# A nanobody against NrdH-redoxin

The nanobody covered a patch of NrdH-redoxin from Actinomycetota where loops met neighbouring helices and strands. Tryptophan and phenylalanine rings lay there among charged side chains and accessible backbone groups.

Target sequence: MSPLLRRKSPEPADRTVTLVAKPGCHLCDEAREVIVRVTAELGAAFEEKDITQDEELYRRYWEQIPVTLVDGRQHDFWRVDESRLRKALGA

Starting nanobody: QVQLQESGGGLVQAGGSLRLSCAASGTISSISPMGWYRQAPGKERELVASIRDPSTTMYADSVKGRFTISRDNAKNTVYLQMNSLKPEDTAVYYCAVKVFYDYSGRNEKHYWGQGTQVTVSS

The two are predicted to dock like this:
């Protein structure tokens, strides 16, 4: 009988991808297209945060937008590589 | 490998204007943040203004409404228009650029100019 517990790896459907962006940002539009397609395909949740609506987010992220977070941790900035994102989501 | 050359500093009366320029040599991305910092005697260097693209800027509260940063990517040059100058704006102004070497954002380097003196007399 093993007393060790192992954490279950999150399923893609249990993961959340957050895009940190702002209006009028062309790179943000490009990143959104990739993220929306991948999350829809894998069943992951997608949310977007507008840095112009939050002074702390603006100060933290303005240099790097668009920033892609997976489960709240920074994954990529400026660009989103589809294969890297799929891998980060467990696919 | 980025070199920065500032120009436009000098002596001006309070209420006057100056325009600083900083030309970058070497390879930088058109969206690498560029900006201006200043350091007065006995004070820490502080951010004045920074720009990544025309709609993505940051200003110190003390200069908002008086200073305008702009960028000409074709010339790899950043400008600081300084209006309504006050004696408190007296400082050495440094141009800077931040270069990211990977998408993680953890491999970055700051390059600095030699600085240009701005002196505002009352």
């Amino acid at each position: 009988m093993s007393p060790l517990l192992r954490r279950k790896s999150p399923e893609p459907a249990d993961r959340t991808v957050t895009l940190v962006a702002k209006p009028g940002c062309h790179l943000c539009d490009e990143a959104r297209e990739v993220i929306v397609r991948v999350t829809a395909e894998l069943g992951a949740a997608f949310e977007e945060k507008d840095i112009t609506q939050d002074e702390e987010l603006y100060r933290r992220y303005w240099e790097q937008i668009p920033v892609t977070l997976v489960d709240g941790r920074q994954h990529d900035f400026w660009r989103v590589d589809e294969s890297r994102l799929r891998k980060a989501l467990g696919a | 490998q980025v070199q920065l050359q500032e120009s436009g500093g000098g002596l001006v009366q309070a209420g006057g204007s100056l325009r600083l320029s900083c030309a970058a040599s070497g390879t930088i991305s058109s969206i690498s943040p560029m900006g201006w910092y200043r350091q007065a005697p006995g004070k820490e260097r502080e951010l004045v203004a920074s720009i990544r693209d025309p709609s993505t800027t940051m200003y110190a509260d003390s200069v908002k409404g008086r200073f305008t940063i702009s960028r000409d990517n074709a010339k790899n040059t950043v400008y600081l228009q300084m209006n309504s100058l006050k004696p408190e704006d007296t400082a050495v102004y440094y141009c800077a650029v931040k270069v990211f070497y990977d998408y993680s954002g953890r491999n970055e380097k700051h390059y600095w100019g030699q600085g240009t003196q701005v002196t505002v007399s009352s």

All structures and outcomes here were computed by structure prediction, and none was measured at the bench. Numbering runs sequentially along each chain, without an antibody scheme. Every change was made in the binder, starting from the running best.

## The CDR loops against target W62 to W78

Round 1 tried S32T/F100V, and the predicted affinity declined from the running best. Binder F100, in CDR3, had packed against target Q64, F77 and W78, while S32, in CDR1, only grazed W78. The variant could not be placed with confidence. Valine may have been too small to replace the ring.

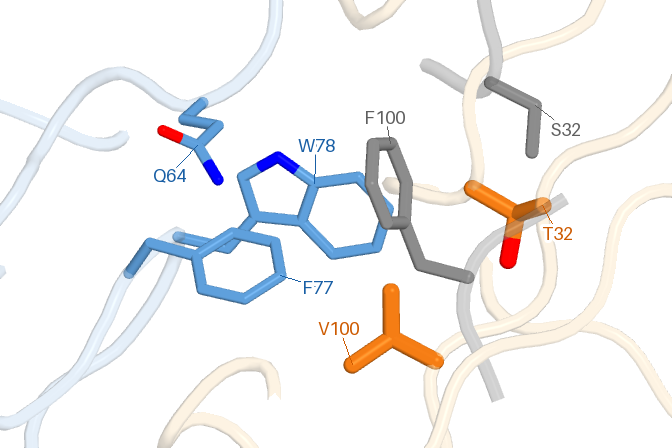
F100V and S32T near target Q64, F77 and W78, with old side chains gray, new ones orange and target residues blue. Each close-up shows one of several predicted models, with close polar atoms joined by dashes; the text goes by what most predictions agree on, which may be fewer bonds.

In round 2, F100P/Y103V lowered predicted binding. Binder Y103 had rested on target F77 and shared a backbone-to-backbone hydrogen bond with it. No reliable pose emerged, perhaps because two CDR3 rings were removed from an aromatic surface at once.

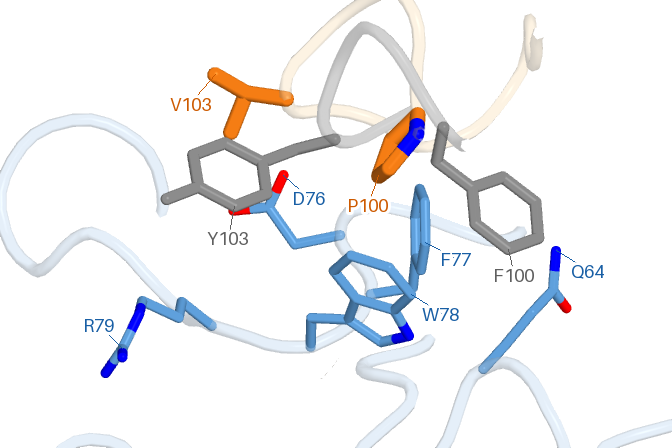
F100P and Y103V near target Q64, F77 and W78.

Round 3 assessed R52Y/Y103F, and the computed verdict was strongly detrimental. Binder R52, in CDR2, had hydrogen-bonded to the backbone of target W62, E63 and I65. Arginine can serve several carbonyls at once, which a tyrosine hydroxyl cannot match. Y103F also removed a hydroxyl, and the pose was unresolved.

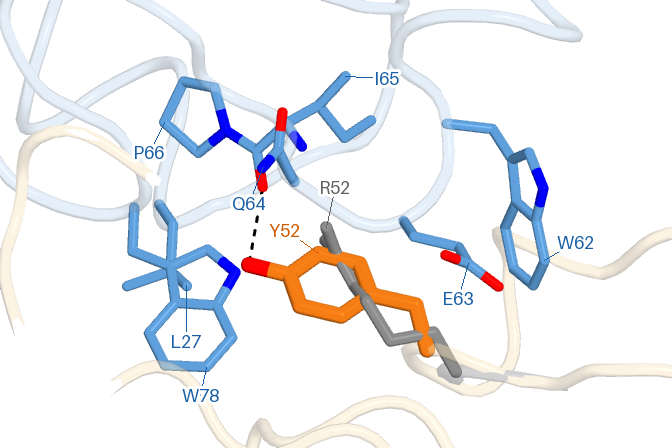
R52Y beside target W62, E63 and I65.

With S50I/S55D/K98R in round 4, the binder was predicted to hold the target more loosely. Binder S50 had touched target W62, S55 had hydrogen-bonded to K22 through both backbone and side chain, and K98 had formed a salt bridge with E63. The new charges looked compatible, and without a dependable pose the decline went unexplained.

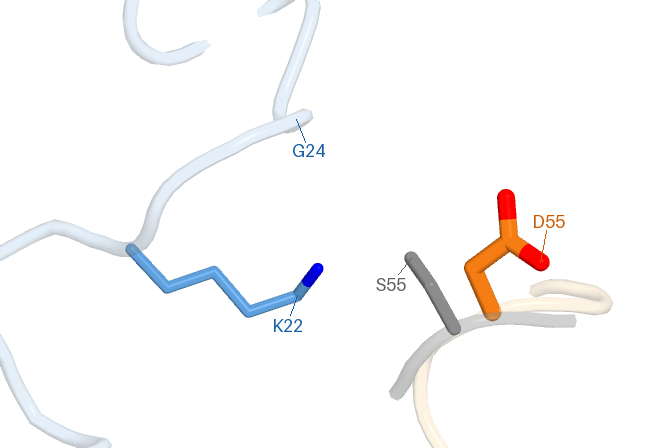
S55D beside target K22 and G24.

For S55Q/F100H in round 5, predicted affinity fell below the running best. Glutamine lengthened the binder's partner for target K22, and histidine put a smaller, more polar ring where F100 had met F77 and W78. Either could have spoiled the fit, but the pose was too uncertain to tell.

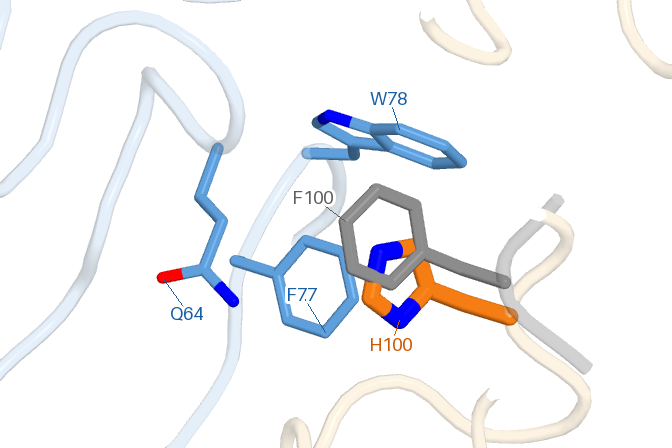
F100H near target Q64, F77 and W78.

In round 6, P33N/S55Y sharply lowered predicted binding and left no trustworthy pose. Binder P33 had packed on target E63. Losing proline may have loosened CDR1, while tyrosine may have been too bulky for serine's place beside K22.

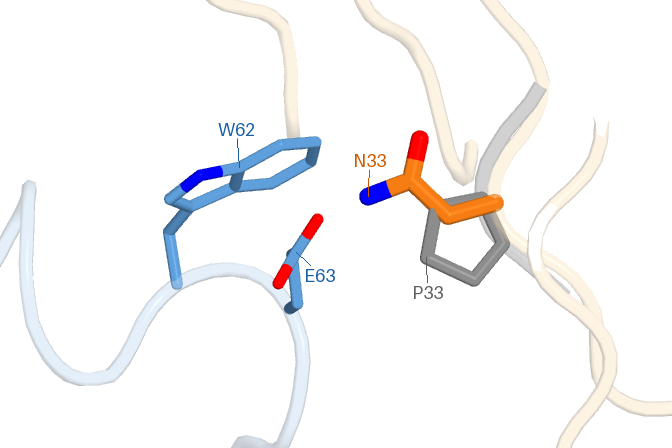
P33N laid onto the earlier pose, near target W62 and E63.

## The flanks at target Q74 and Y58

Round 7 assessed S50G/I51R/S104K, and the computed verdict was beneficial. Binder S104 had only brushed target Q64, Q74 and F77, whereas K104 hydrogen-bonded to Q74 through its backbone. G50 gave up most contact with W62, and position 51 stayed marginal. The new bond may have helped, though it did not directly involve lysine's charge. All three changes were carried forward.

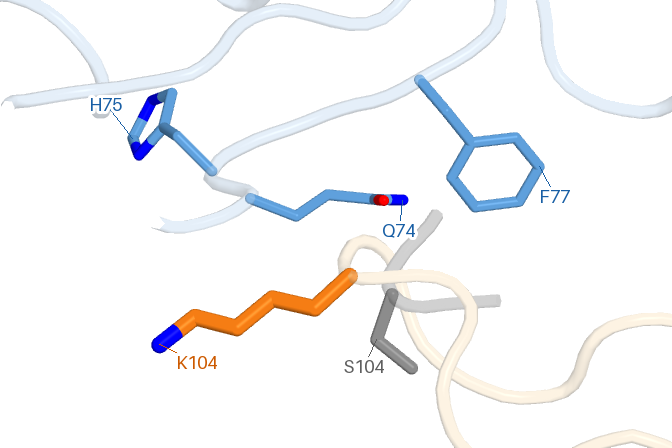
S104K beside target Q74, H75 and F77.

With I31L/M58L in round 8, the binder was predicted to hold the target more tightly. Binder L31 packed on target L27 and W78, as isoleucine had. L58 kept methionine's contacts with Y58 and W62 but lost R59. Leucine may have fitted these hydrophobic surfaces better, although the contacts showed no obvious gain. Both changes were kept.

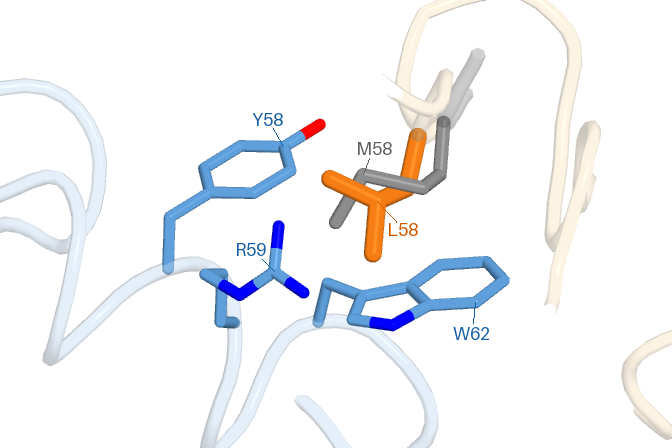
M58L beside target Y58, R59 and W62.

For R51I/R106Y in round 9, predicted affinity improved on the running best. Position 51 regained its original isoleucine and still hardly met target W62. Binder R106 had hydrogen-bonded to the backbone of Q74, and Y106 packed against that residue instead. Binder R52 also gained packing on W78 and a bond to the W62 backbone, suggesting a closer central fit. This became the running best.

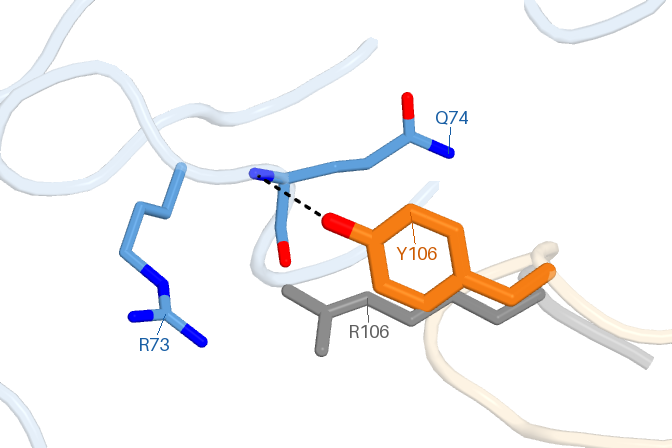
R106Y beside target R73 and Q74.

## Around target W62, L27 and R84

In round 10, P33H/G50K/Y103F greatly lowered predicted binding. Binder P33 had by then lain against target W62 and E63, G50 had scarcely reached W62, and Y103 had packed on R84. No credible pose was found. Two larger side chains near W62 may have crowded it.

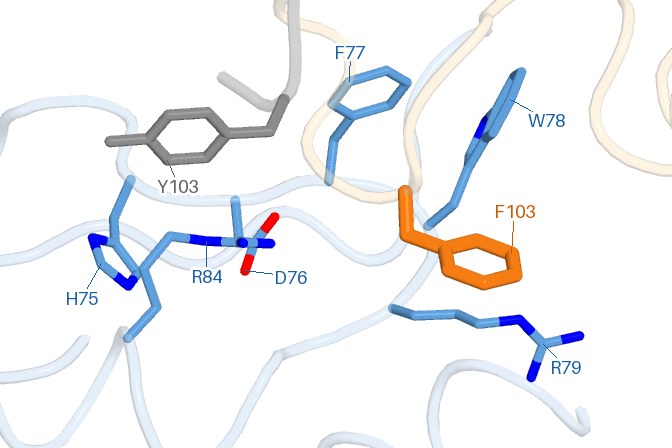
Y103F laid onto the earlier pose, near target F77 and R84.

Round 11 assessed G50S/Y103P, and the computed verdict was detrimental. Binder S50 regained packing on target W62, while P103 kept R84 and made a backbone bond with F77. Elsewhere, binder R52 lost target W78, L58 lost Y58, and G105 lost its backbone bond to Q64. These losses apparently outweighed the local gains.

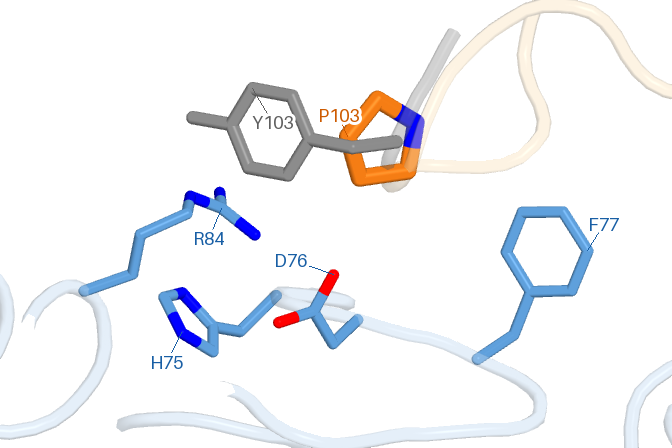
Y103P beside target F77 and R84.

With L31I/L58N in round 12, the binder was predicted to hold the target far more loosely, and its placement was uncertain. Isoleucine had already served at position 31, so suspicion fell mainly on asparagine, a polar replacement for the leucine against target Y58 and W62.

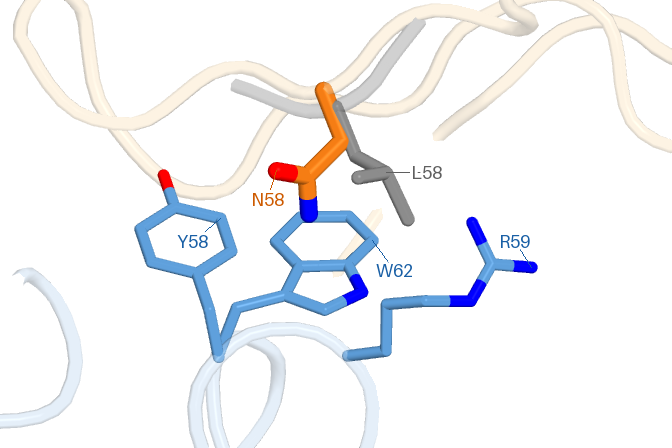
L58N laid onto the earlier pose, near target Y58, R59 and W62.

For L31R/L58Y in round 13, predicted affinity dropped far below the running best. Arginine brought charge to the binder position facing target L27 and W78, and tyrosine brought bulk to the one facing Y58 and W62. Either could have disrupted the packing, but no reliable pose showed how.

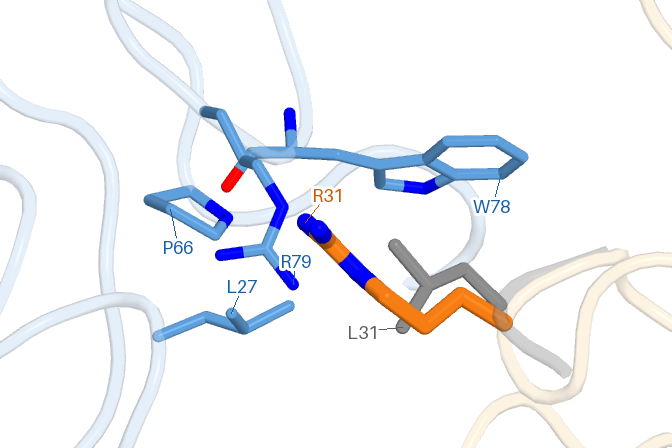
L31R laid onto the earlier pose, near target L27 and W78.

In round 14, D102W/Y103D steeply lowered predicted binding and left the pose unresolved. Binder D102 had only skimmed target F77, and Y103 had rested on R84. Aspartate might have paired with that arginine, but losing the tyrosine ring or adding a bulky tryptophan may have mattered more.

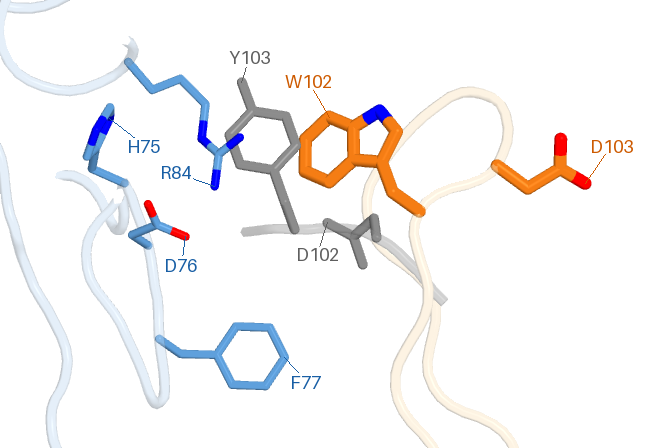
D102W and Y103D laid onto the earlier pose, near target F77 and R84.

## The target loops at K22, E63 and F77

Round 15 assessed P33R/R52F/T56D, and the computed verdict was heavily detrimental, with no dependable pose. Phenylalanine could not supply binder R52's hydrogen bonds to the target backbone. The other changes put charges where P33 had packed on W62 and E63, and T56 on K22 and W62.

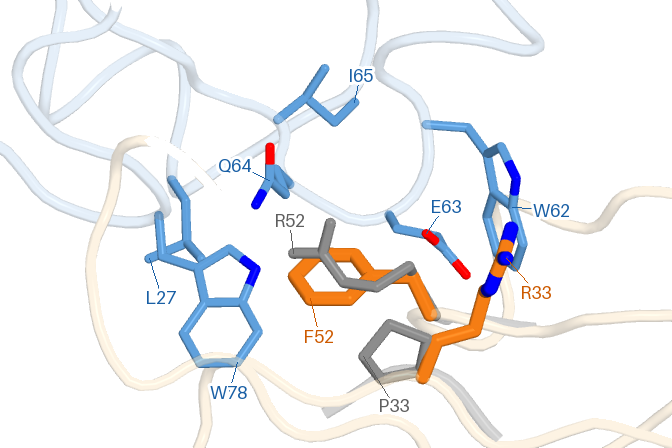
R52F and P33R laid onto the earlier pose, near target W62, E63 and I65.

With T56S/D102K in round 16, the binder was predicted to hold the target much more loosely. Serine removed a methyl group from the binder residue against target K22 and W62, and lysine reversed a charge near F77. The pose was uncertain, and the old contacts did little to explain so large a fall.

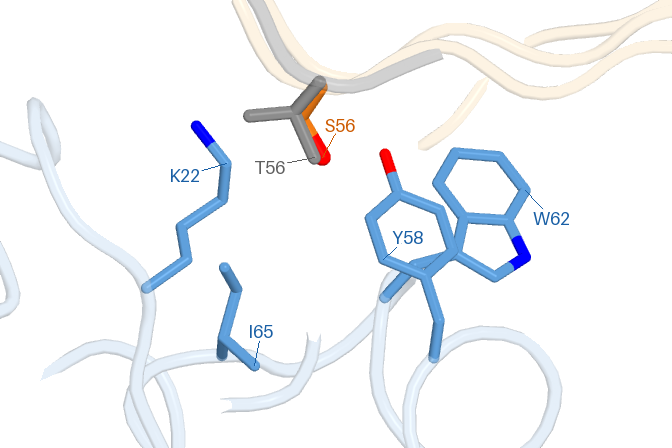
T56S laid onto the earlier pose, near target K22 and W62.

For L31M/R52Y/Y106T in round 17, predicted affinity declined steeply from the running best. Binder M31 and T106 kept their predecessors' partners. Y52 packed broadly and hydrogen-bonded to target W78 and the I65 backbone, but arginine's bonds to the W62 and E63 backbone were gone. Binder S55 also lost its backbone bond to K22. Packing seemed a poor substitute for this network.

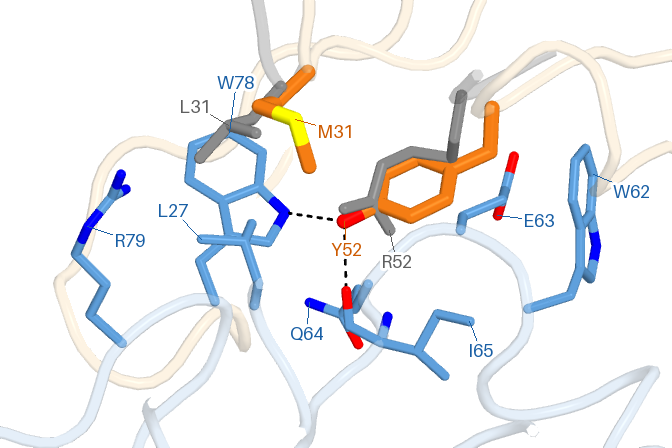
R52Y and L31M near target L27, W62, E63, I65 and W78.

In round 18, S55D/F100L greatly lowered predicted binding. Binder D55 kept only the backbone bond to target K22, with no salt bridge, and L100 kept F77 and W78 but lost Q64. Binder Y103 gained target D76, yet R52 lost W78, G105 its bond to Q64, and Y106 its packing on Q74. The smaller side chain at 100 may have let CDR3 shift.

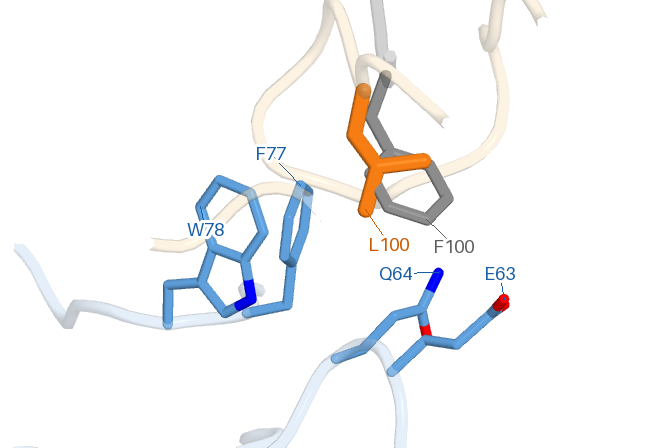
F100L near target Q64, F77 and W78.

Round 19 assessed P33R/Y103N, and the computed verdict was strongly detrimental. Binder R33 added a salt bridge with target E63, while N103 traded R84 for packing on W78 and bonds to the F77 and R79 backbone. However, binder K104, G105 and Y106 lost their holds on Q74 and Q64, and K104 came up against the like charge of R84. That disruption probably outweighed the new bonds.

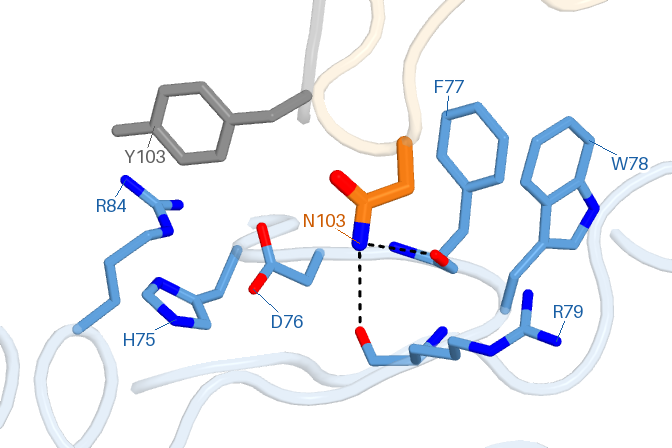
Y103N near target F77, W78, R79 and R84.

## The whole interface

The overall best came from round 9 and carried I31L/S50G/M58L/S104K/R106Y relative to the start. Its predicted binding was far better, and its interface was modelled with confidence.

Final nanobody: QVQLQESGGGLVQAGGSLRLSCAASGTISSLSPMGWYRQAPGKERELVAGIRDPSTTLYADSVKGRFTISRDNAKNTVYLQMNSLKPEDTAVYYCAVKVFYDYKGYNEKHYWGQGTQVTVSS

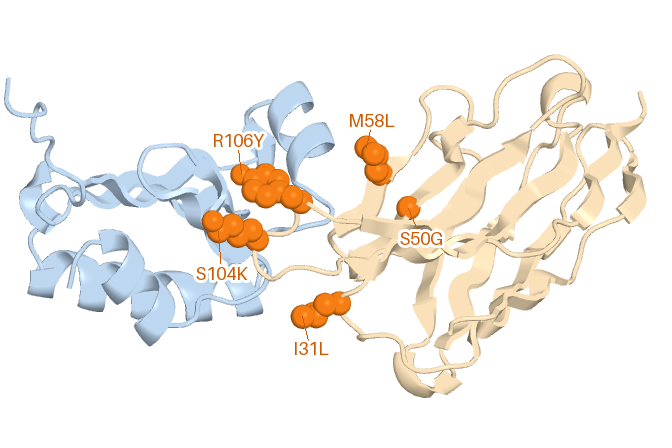
The final complex, with the target pale blue, the binder pale orange and side chains that differ from the start as orange spheres.

No change was tried alone, so the preferences are inferences. At the centre, the predictions favored binder R52 bonding to the backbone of target W62, E63 and I65, with K98 pairing with E63 and P33 packing alongside. They favored F100 across target Q64, F77 and W78, and leucines at binder 31 and 58, against L27/W78 and Y58/W62 respectively.

At the edges, they favored small polar S55 and T56 beside target K22, and glycine at binder 50. In CDR3, they favored Y103 against target R84, backbone bonds from K104 and G105 to Q74 and Q64, and Y106 packed on Q74.

They disfavored designs with an aromatic residue at binder 52, a smaller one at 100, a replacement for P33, bulk at 50 or 55, or a polar residue at 58. New salt bridges and hydrogen bonds did not raise predicted binding when CDR3 lost its hold on target Q64 and Q74.